Student: The target is endoribonuclease YbeY: MVIIQNNIHDLSVNEDDLSCILQKVVKEWGKGESELLVRLVDEAEIQNLNKVYRYKDEPTNVLSFPTDLPIEIDEKILGDVVICIQIVLKESIEQHKSFNNHLMHMAVHGTLHLLGYDHIDTKDAQNMANLERKILAKIGINNPY

The starting antibody Fv is: VH: EVQLVESGGGLVQPGKSLKLSCEASGFTFSNSYMHWVRQAPGRGLESVAYINYDGSEKKYADAVKGRFTVSRDNAKNLLFLQMNILKSEDTAMYYCARGKLYLDYWGQGTMVTVSS VL: DIQMTQSPSSLPASLGDRVTINCQASQDIDYYLNWYQQKPGKAPKLLIYYAIKLVDGVPSRFSGSGSGRDSSFTISSLESEDIGSYYCQQGKDYLFTFGPGTKLEIK

Backbone model:
């Protein structure tokens, strides 16, 4: 189950579409029916989260926070993906990308981090990028640039 | 359906006080960022006050600092503007509006007239 | 405080005209600029947010462009229902500030 938390009342995101797409991603590339919270936040909030939990006092487009719940309780709870819409918009304009496509890419990217994928080294980064392209293509998001 | 309904406007003499209310429905008010915006007759829009979701952060236009107080009652879905020491230049339509980044919903306003 | 200016202050136009309203901020506000329409006797209504994004249900003849300090608002083909006042507003810092408005009239 994917829950969208939009306390800033951002108008730019189709919450039902985002939830539906991420449910497909979690079901196909996760361990069955997993739970995910997606939080839509502003620059100030994501900068504070980045400062507190990543020790970087700067805004960023997406952060992923895995759950720390004990294994015996529920190993299907993935955690939180936190997305800053203003930065996603700014990046989409600067990079000449569709806003919708860039948003879905960032949401998939954050979700893959929660599923245990990583891009710290070159091999892991290539694998994650390839998986992201595969996932986006399967959900109807081709590179429209 | 989001609704914002202002009340409490009227005719008042200079130096007197008036309290405006805004009743919210159709959204989780306790998570919202709220504003009072006024418009003098024939003039443009002017922000008066801002309050965050729990009331811990408030800001005011210089013209009303020390005279106006914004507050909220999240249990009752109410936004307030206490207006003290009213002046003729405070005569305006007063709107309540919702938004953190932009004002996506506005009430229809309540008219405040400050006149001898 | 971030000061906003608008031009023109009054804009007489004919049906079908292309109409452009300009807005300037006293400092760089990135894409944190919004446009409101106020029809006579009504409350303002948000048309455009993030400088360029159209609110759902707003006709496609409306558009916004620009960033930083200079933005513009365009009606590609004026219709009679578009009569009213238009305001830009910076959304970077609280308190939000508005441009002085542009009154759009049929000539």
């Amino acid at each position: 189950m994917v829950i969208i938390q939009n306390n800033i009342h951002d108008l730019s995101v189709n919450e039902d579409d985002l939830s539906c797409i991420l449910q497909k991603v979690v079901k196909e590339w996760g361990k069955g029916e997993s739970e995910l919270l997606v939080r839509l936040v502003d620059e100030a909030e994501i900068q504070n989260l980045n400062k507190v939990y990543r020790y970087k006092d700067e805004p960023t487009n997406v952060l992923s926070f895995p759950t720390d719940l004990p294994i015996e309780i529920d190993e299907k709870i993935l955690g939180d993906v936190v997305i800053c819409i203003q930065i996603v918009l700014k990046e989409s304009i600067e990079q000449h990308k569709s806003f919708n496509n860039h948003l879905m890419h960032m949401a998939v990217h954050g979700t893959l981090h929660l599923l245990g994928y990583d891009h710290i080294d070159t091999k892991d980064a290539q694998n994650m990028a390839n998986l992201e392209r595969k996932i986006l293509a399967k959900i109807g998001i081709n590179n429209p640039y | 359906e989001v609704q914002l309904v202002e009340s409490g406007g009227g005719l008042v003499q200079p130096g007197k006080s008036l309290k405006l209310s805004c009743e919210a429905s159709g959204f989780t008010f306790s998570n919202s960022y709220m504003h009072w915006v006024r418009q003098a007759p024939g003039r443009g829009l002017e922000s008066v006050a801002y309050i965050n979701y729990d009331g811990s952060e408030k800001k005011y236009a210089d013209a009303v600092k020390g005279r106006f107080t914004v507050s909220r009652d999240n249990a009752k879905n109410l936004l307030f503007l206490q207006m003290n020491i009213l002046k003729s230049e405070d005569t305006a339509m007063y709107y309540c509006a919702r938004g953190k980044l932009y004002l996506d919903y506005w009430g229809q306003g309540t008219m405040v007239t400050v006149s001898s | 405080d971030i000061q906003m200016t608008q031009s023109p202050s009054s804009l007489p136009a004919s049906l079908g005209d292309r109409v452009t309203i300009n807005c300037q901020a006293s400092q760089d506000i990135d894409y944190y600029l919004n446009w409101y329409q106020q029809k006579p006797g009504k409350a303002p209504k948000l048309l455009i947010y993030y400088a360029i994004k159209l609110v759902d249900g707003v006709p496609s003849r409306f558009s916004g462009s620009g960033s930083g300090r200079d933005s513009s608002f365009t009606i590609s083909s004026l219709e009679s229902e578009d009569i009213g006042s238009y305001y830009c507003q910076q959304g970077k810092d609280y308190l939000f500030t508005f441009g002085p408005g542009t009154k759009l009239e049929i000539k």

Tutor: Every structure and binding outcome we discuss is computed rather than measured.

Student: I number each chain sequentially, with H: for heavy, L: for light and no prefix for the target. The first mutant combines L:p.Tyr31Phe and L:p.Lys53Val. In CDR-L1, L:Tyr31 rests on Ile93, while L:Lys53 in CDR-L2 touches Ser12 and Phe99. Assess whether the pair damages binding.

Tutor: It does; predicted binding suffers badly, and no reliable pose emerges. Losing a hydroxyl and a long, charged side chain together leaves the cause unclear. We keep the starting design.

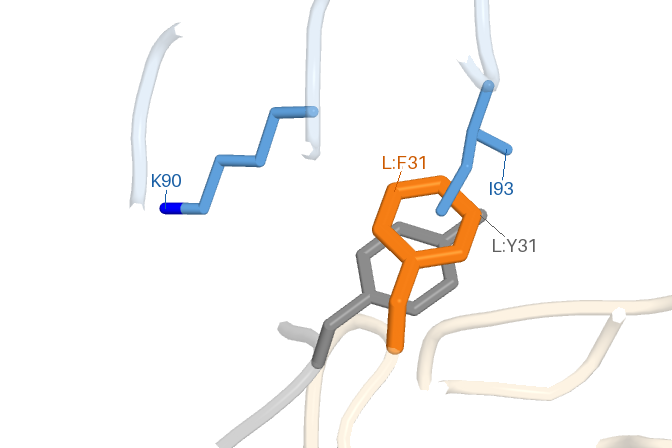
L:p.Tyr31Phe beside Lys90 and Ile93, with the old side chain gray, the new one orange and target residues blue. Dashes in these pictures mark polar contacts in a single prediction; the discussion ignores those that don't recur across predictions.

Student: Framework residue L:Tyr49 lies against Leu11 and Ser12 and hydrogen-bonds to their backbone. Does the L:p.Tyr49Phe mutant bind more tightly?

Tutor: Yes, it is predicted to, and we keep it. Phenylalanine retains both packing contacts without the hydrogen bonds. Perhaps those bonds never repay the cost of stripping water from the hydroxyl.

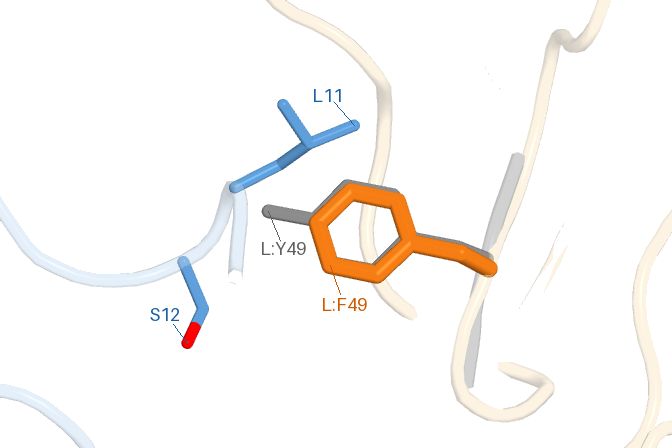
L:p.Tyr49Phe with Leu11 and Ser12.

Student: Next come H:p.Tyr102Asn, L:p.Asp30Ser and L:p.Ile52Gln. In CDR-H3, H:Tyr102 packs against Leu11 and bonds to its backbone. L:Asp30 forms a salt bridge with Lys90, close to the like-charged Glu43, and L:Ile52 touches Ile93. What is the expected outcome?

Tutor: Likely much weaker binding than the best design so far, with no trustworthy pose. An aromatic ring, a charge and a hydrophobic contact go at once, and any of them could matter.

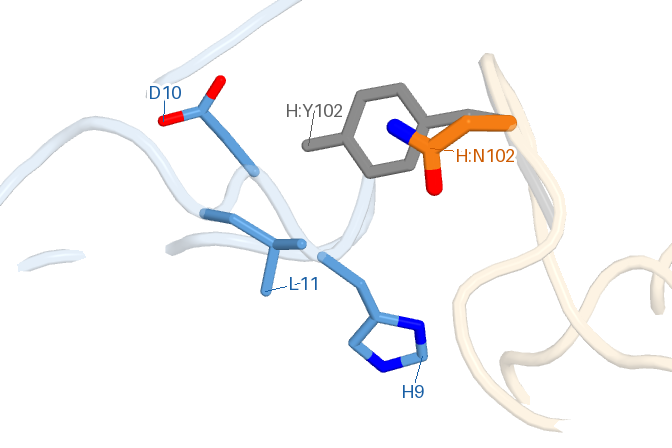
H:p.Tyr102Asn laid onto the earlier design's pose, near His9, Asp10 and Leu11.

Student: L:Tyr94 in CDR-L3 has no lasting target contact. Does L:p.Tyr94Ser damage binding?

Tutor: It doesn't; predicted binding is stable. Serine makes no steady contact either, though L:Lys53 picks up one with Phe99. The ring seems dispensable, but with no gain the change is set aside.

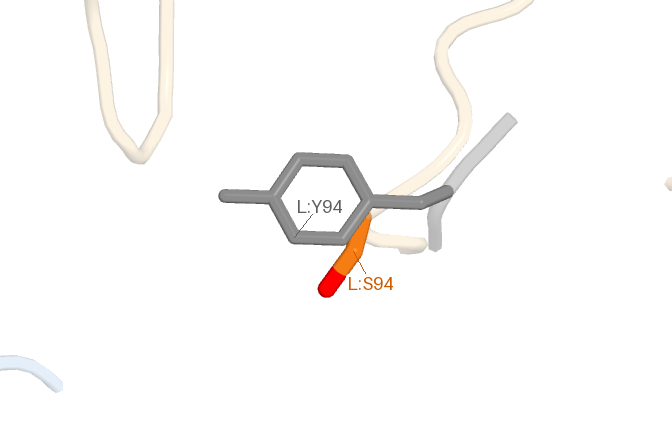
L:p.Tyr94Ser, with no target residue close enough to draw.

Student: Consider H:p.Lys100Arg, L:p.Tyr32His and L:p.Tyr50Leu together. H:Lys100 touches Ile8 and forms a salt bridge with Asp42. L:Tyr32 bonds to Glu43 and packs against it and Gln86. L:Tyr50 bonds to Asp10 and covers Ile85, Gln86 and Leu89. Is binding tighter?

Tutor: No, it is predicted to be far weaker, and the complex has no dependable pose. Arginine preserves the charge but alters its shape, while both tyrosines give way to smaller residues. We cannot apportion the loss.

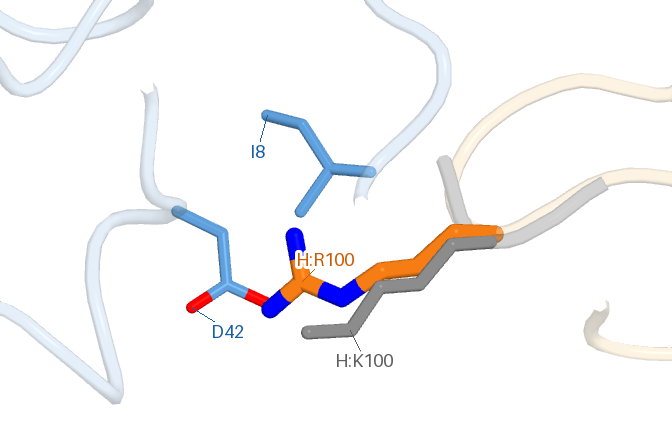
H:p.Lys100Arg laid onto the earlier design's pose, near Ile8 and Asp42.

Student: Neither H:Tyr53 in CDR-H2 nor H:Leu103 in CDR-H3 steadily touches the target. Report the expected outcome of H:p.Tyr53Ser with H:p.Leu103Phe.

Tutor: Likely improved, so both are carried forward. The new residues also lack steady contacts, although H:Leu101 now packs against Ile8. CDR-H3 may settle differently, but the contacts don't clearly explain the gain.

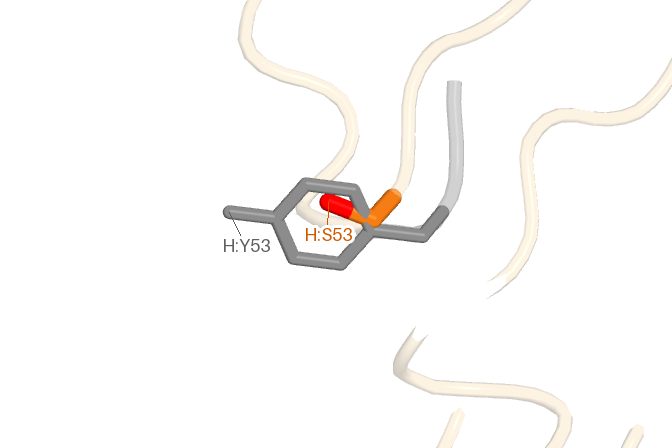
H:p.Tyr53Ser, with no target residue within drawing range.

Student: Assess whether H:p.Tyr102Met alone damages binding. It replaces the tyrosine that lies on Leu11 and bonds to its backbone.

Tutor: It does; modelled binding suffers severely, with no credible pose. Flexible methionine offers neither a flat ring nor a hydroxyl. Since nothing else changes, I infer that this site needs one or both.

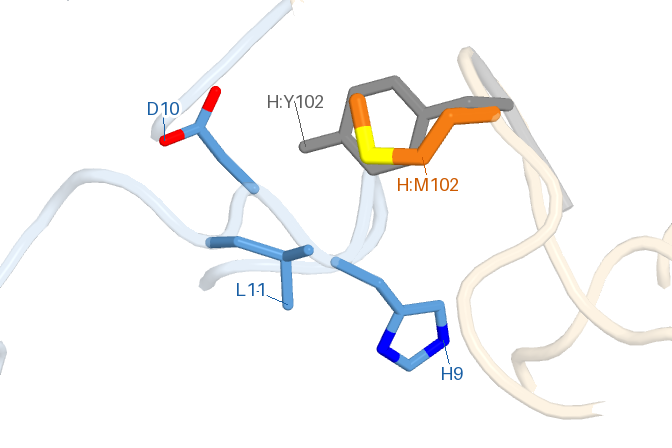
H:p.Tyr102Met beside His9, Asp10 and Leu11.

Student: Now H:p.Leu101Ile joins L:p.Tyr50Phe. H:Leu101 touches Ile8 and Asp10, and L:Tyr50 still bonds to Asp10 over Ile85, Gln86 and Leu89. Does this mutant bind more tightly?

Tutor: No, less tightly by prediction, and the pose moves. H:Ile101 touches Ile8 and Gln86, with a backbone bond to Asp10. L:Phe50 loses its Asp10 bond and lies along Gln86, Leu89, Lys90 and Ile93. H:Lys100 loses salt bridges to Asp42 and Glu45, H:Tyr102 trades its Leu11 backbone bond for one to Asp10, and H:Asp104 approaches the like-charged Asp10. That rearrangement plausibly explains the loss, whichever change triggers it.

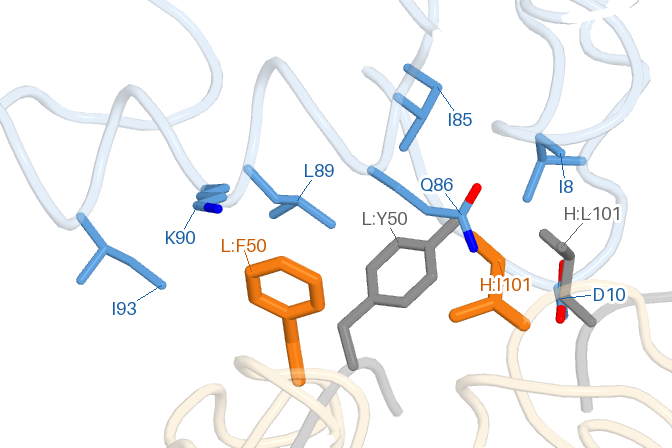
L:p.Tyr50Phe and H:p.Leu101Ile among Ile8, Asp10, Ile85, Gln86, Leu89, Lys90 and Ile93.

Student: What should I expect from L:p.Asp30Ser with L:p.Lys53Arg? The aspartate pairs with Lys90 near Glu43, and the lysine now rests on Leu89.

Tutor: Likely greatly impaired binding, without a convincing pose. Both mutants carrying L:Ser30 fare badly, which hints that the salt bridge matters, but the bulkier arginine could also be responsible here.

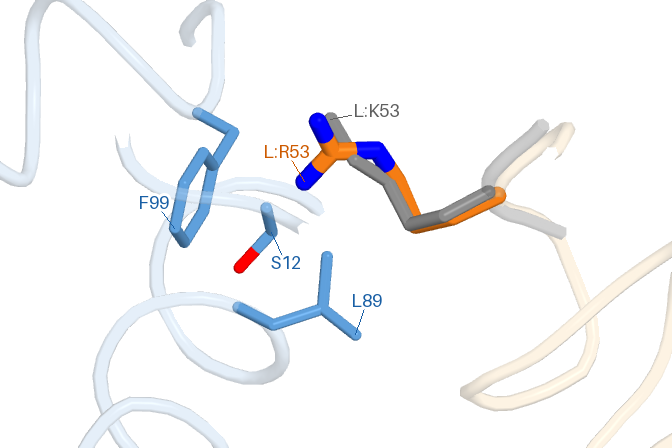
L:p.Lys53Arg near Ser12, Leu89 and Phe99.

Student: Take L:p.Tyr31Leu with L:p.Tyr50Asn. L:Tyr31 lies on Lys90 and Ile93, while L:Tyr50 spans Asp10, Ile85, Gln86 and Leu89. Do they damage binding?

Tutor: They don't; computed binding holds steady, and the best design so far stays. L:Leu31 packs against Leu89, Lys90 and Ile93, while L:Asn50 touches only Leu89. Leucine's added contact on this helix may offset the losses. Evidently the bond from L:Tyr50 to Asp10 is not always needed.

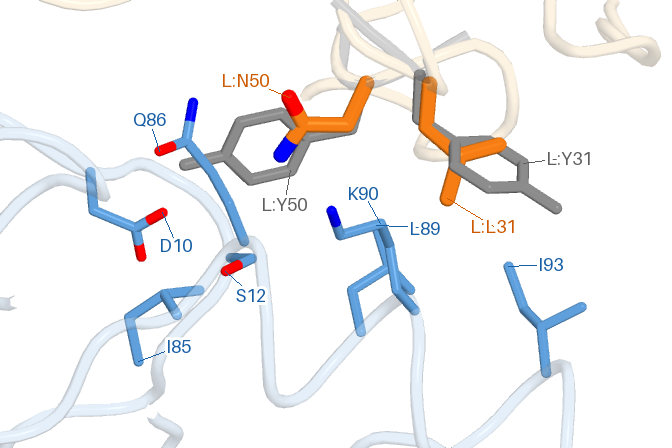
L:p.Tyr50Asn and L:p.Tyr31Leu with Asp10, Ser12, Ile85, Gln86, Leu89, Lys90 and Ile93.

Student: L:Tyr32 bonds to Glu43 and presses on it and Gln86. Does the L:p.Tyr32Asn mutant bind more tightly than the best design so far?

Tutor: Yes, the prediction is tighter binding, and we adopt it. Asparagine hydrogen-bonds to Gln86. H:Lys100 gains packing on Asp42 but loses its Glu45 bridge, and H:Leu101 leaves Ile8 for Asp42 and Gln86. A compact amide probably suits this polar spot and leaves room for CDR-H3.

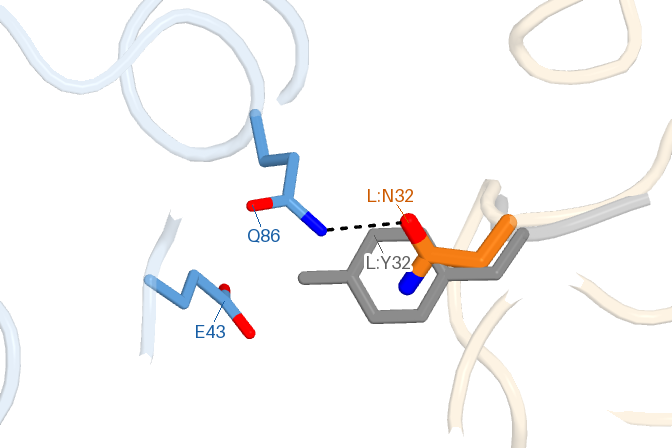
L:p.Tyr32Asn with Glu43 and Gln86.

Student: H:Asn31 in CDR-H1 rests against Asn7. Report the expected outcome of H:p.Asn31Gln.

Tutor: Likely comparable, so it is not kept. Glutamine also rests against Asn7, and its extra length seems to add nothing useful.

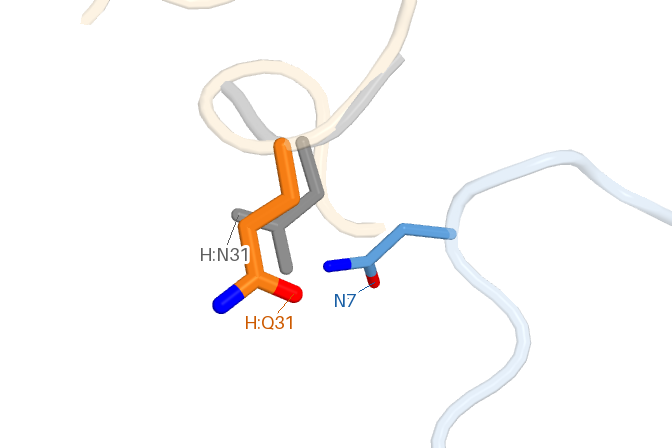
H:p.Asn31Gln beside Asn7.

Student: Assess whether L:p.Ile52Val, which shortens a side chain touching Ile93, damages binding.

Tutor: It doesn't; expected binding is stable. Valine only grazes Ile93, and H:Asp104 loses contact with Leu11, suggesting that neither contact contributes much. We retain isoleucine.

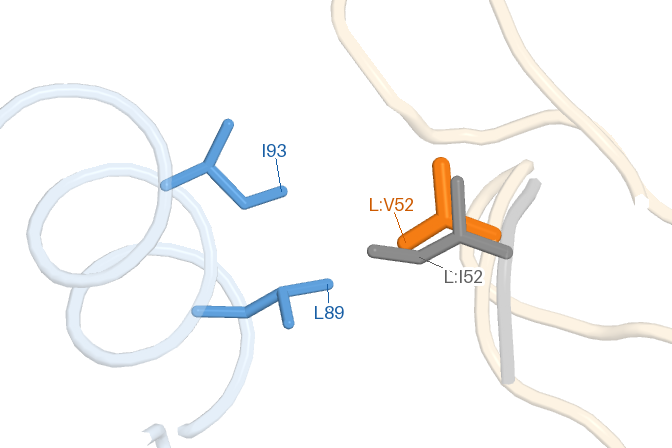
L:p.Ile52Val near Leu89 and Ile93.

Student: Suppose H:p.Asn31Gln and L:p.Ile52Val, at the contacts with Asn7 and Ile93, join L:p.Ile29Val, at a position without steady target contact. Is binding tighter?

Tutor: No, it is predicted to be just as tight, and none is kept. H:Gln31 now hydrogen-bonds to Asn7, and H:Lys100 regains its Glu45 bridge. L:Val52 hardly reaches Ile93, and L:Val29 still has no steady partner. Extra polar contacts may gain little when water competes for them.

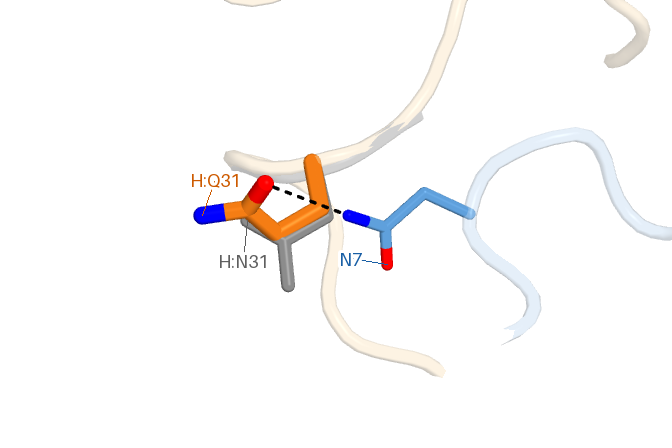
H:p.Asn31Gln and the target's Asn7.

Student: What about H:p.Asn31Thr, L:p.Ile52Val and L:p.Tyr94Ser? The old residues touch Asn7, Ile93 and nothing consistently, respectively.

Tutor: Likely improved, and all three go forward. H:Thr31 packs against Asn7 and hydrogen-bonds to it, L:Val52 skims Ile93, and L:Ser94 stays out of steady contact. The light-chain changes are each neutral in earlier mutants, so threonine is a plausible contributor, but no mutant isolates it. Glutamine can also bond to Asn7 without a gain, so that bond alone is an incomplete explanation.

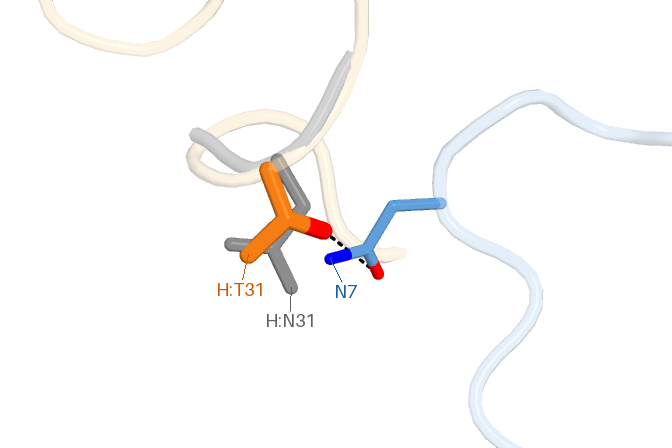
H:p.Asn31Thr beside Asn7.

Student: Consider H:p.Tyr102Leu, L:p.Tyr31Phe and L:p.Lys53Arg. H:Tyr102 holds Leu11 by packing and a backbone bond, L:Tyr31 covers Lys90 and Ile93, and L:Lys53 touches Leu89. Do these changes damage binding?

Tutor: They do; predicted binding falls sharply and the pose shifts. H:Leu102 lands on Asp10, L:Phe31 keeps only Ile93, and L:Arg53 reaches Ile93 and Phe99. H:Thr31 swaps its Asn7 packing for a bond to His9 and L:Val52 meets Ile93, while H:Leu101 leaves Asp42 and H:Asp104 leaves Leu11. Given the methionine result, losing H:Tyr102 is a likely cause, though both other changes also appear in earlier weak mutants.

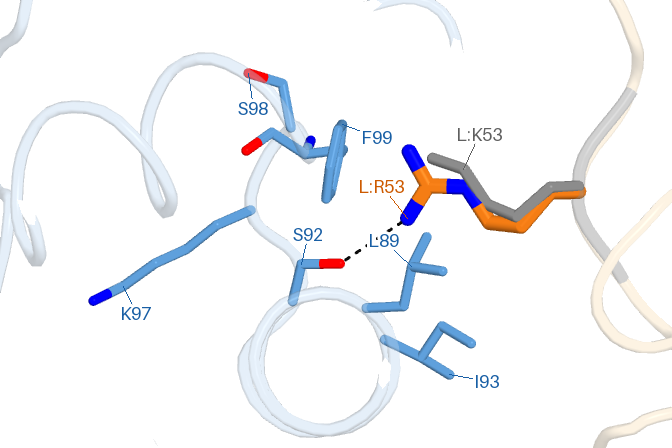
L:p.Lys53Arg, with the old binder laid onto the new pose, near Leu89, Ser92, Ile93, Lys97, Ser98 and Phe99.

Student: Which design is best overall?

Tutor: The one carrying H:p.Asn31Thr, H:p.Tyr53Ser, H:p.Leu103Phe, L:p.Tyr32Asn, L:p.Tyr49Phe, L:p.Ile52Val and L:p.Tyr94Ser. It has a confidently modelled interface and is predicted to bind far better than the start. Its sequence is: VH: EVQLVESGGGLVQPGKSLKLSCEASGFTFSTSYMHWVRQAPGRGLESVAYINSDGSEKKYADAVKGRFTVSRDNAKNLLFLQMNILKSEDTAMYYCARGKLYFDYWGQGTMVTVSS VL: DIQMTQSPSSLPASLGDRVTINCQASQDIDYNLNWYQQKPGKAPKLLIFYAVKLVDGVPSRFSGSGSGRDSSFTISSLESEDIGSYYCQQGKDSLFTFGPGTKLEIK

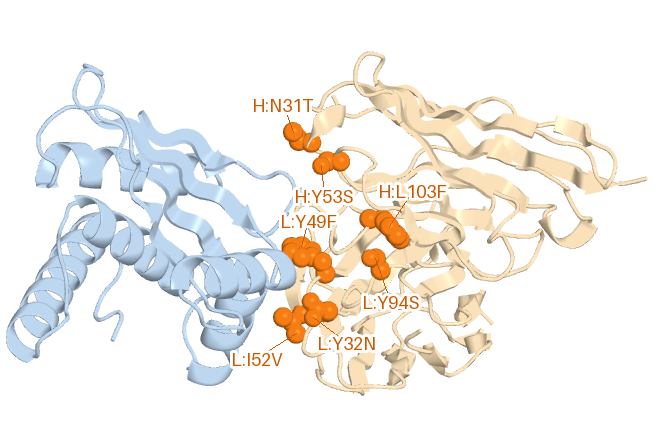
The final complex, with the target pale blue, the binder pale orange and side chains that differ from the start as orange spheres.

Student: So what does this target want from a binder?

Tutor: Along the loop from Asn7 to Ser12, the predictions favor aromatic rings against Leu11: tyrosine at H:102, whose importance is the clearest, and phenylalanine at L:49. Small polar H:Thr31 and H:Ser32 bond to Asn7 and His9, and H:Arg98 packs against His9.

On the helix from Ile85 to Ile93, they favor a compact amide at L:32 for Gln86. L:Tyr31 and L:Tyr50 supply broad packing, though leucine and asparagine together can substitute. H:Leu101 touches Asp42 and Gln86, and complementary charges link H:Lys100 to Asp42 and L:Asp30 to Lys90. Smaller side chains are tolerated at L:52 and L:94.

The predictions argue against methionine, and probably other nonaromatic residues, at H:102. They also suggest caution in replacing H:Lys100, L:Asp30 or L:Lys53, or putting phenylalanine at L:31 or L:50, although that evidence comes only from combined changes.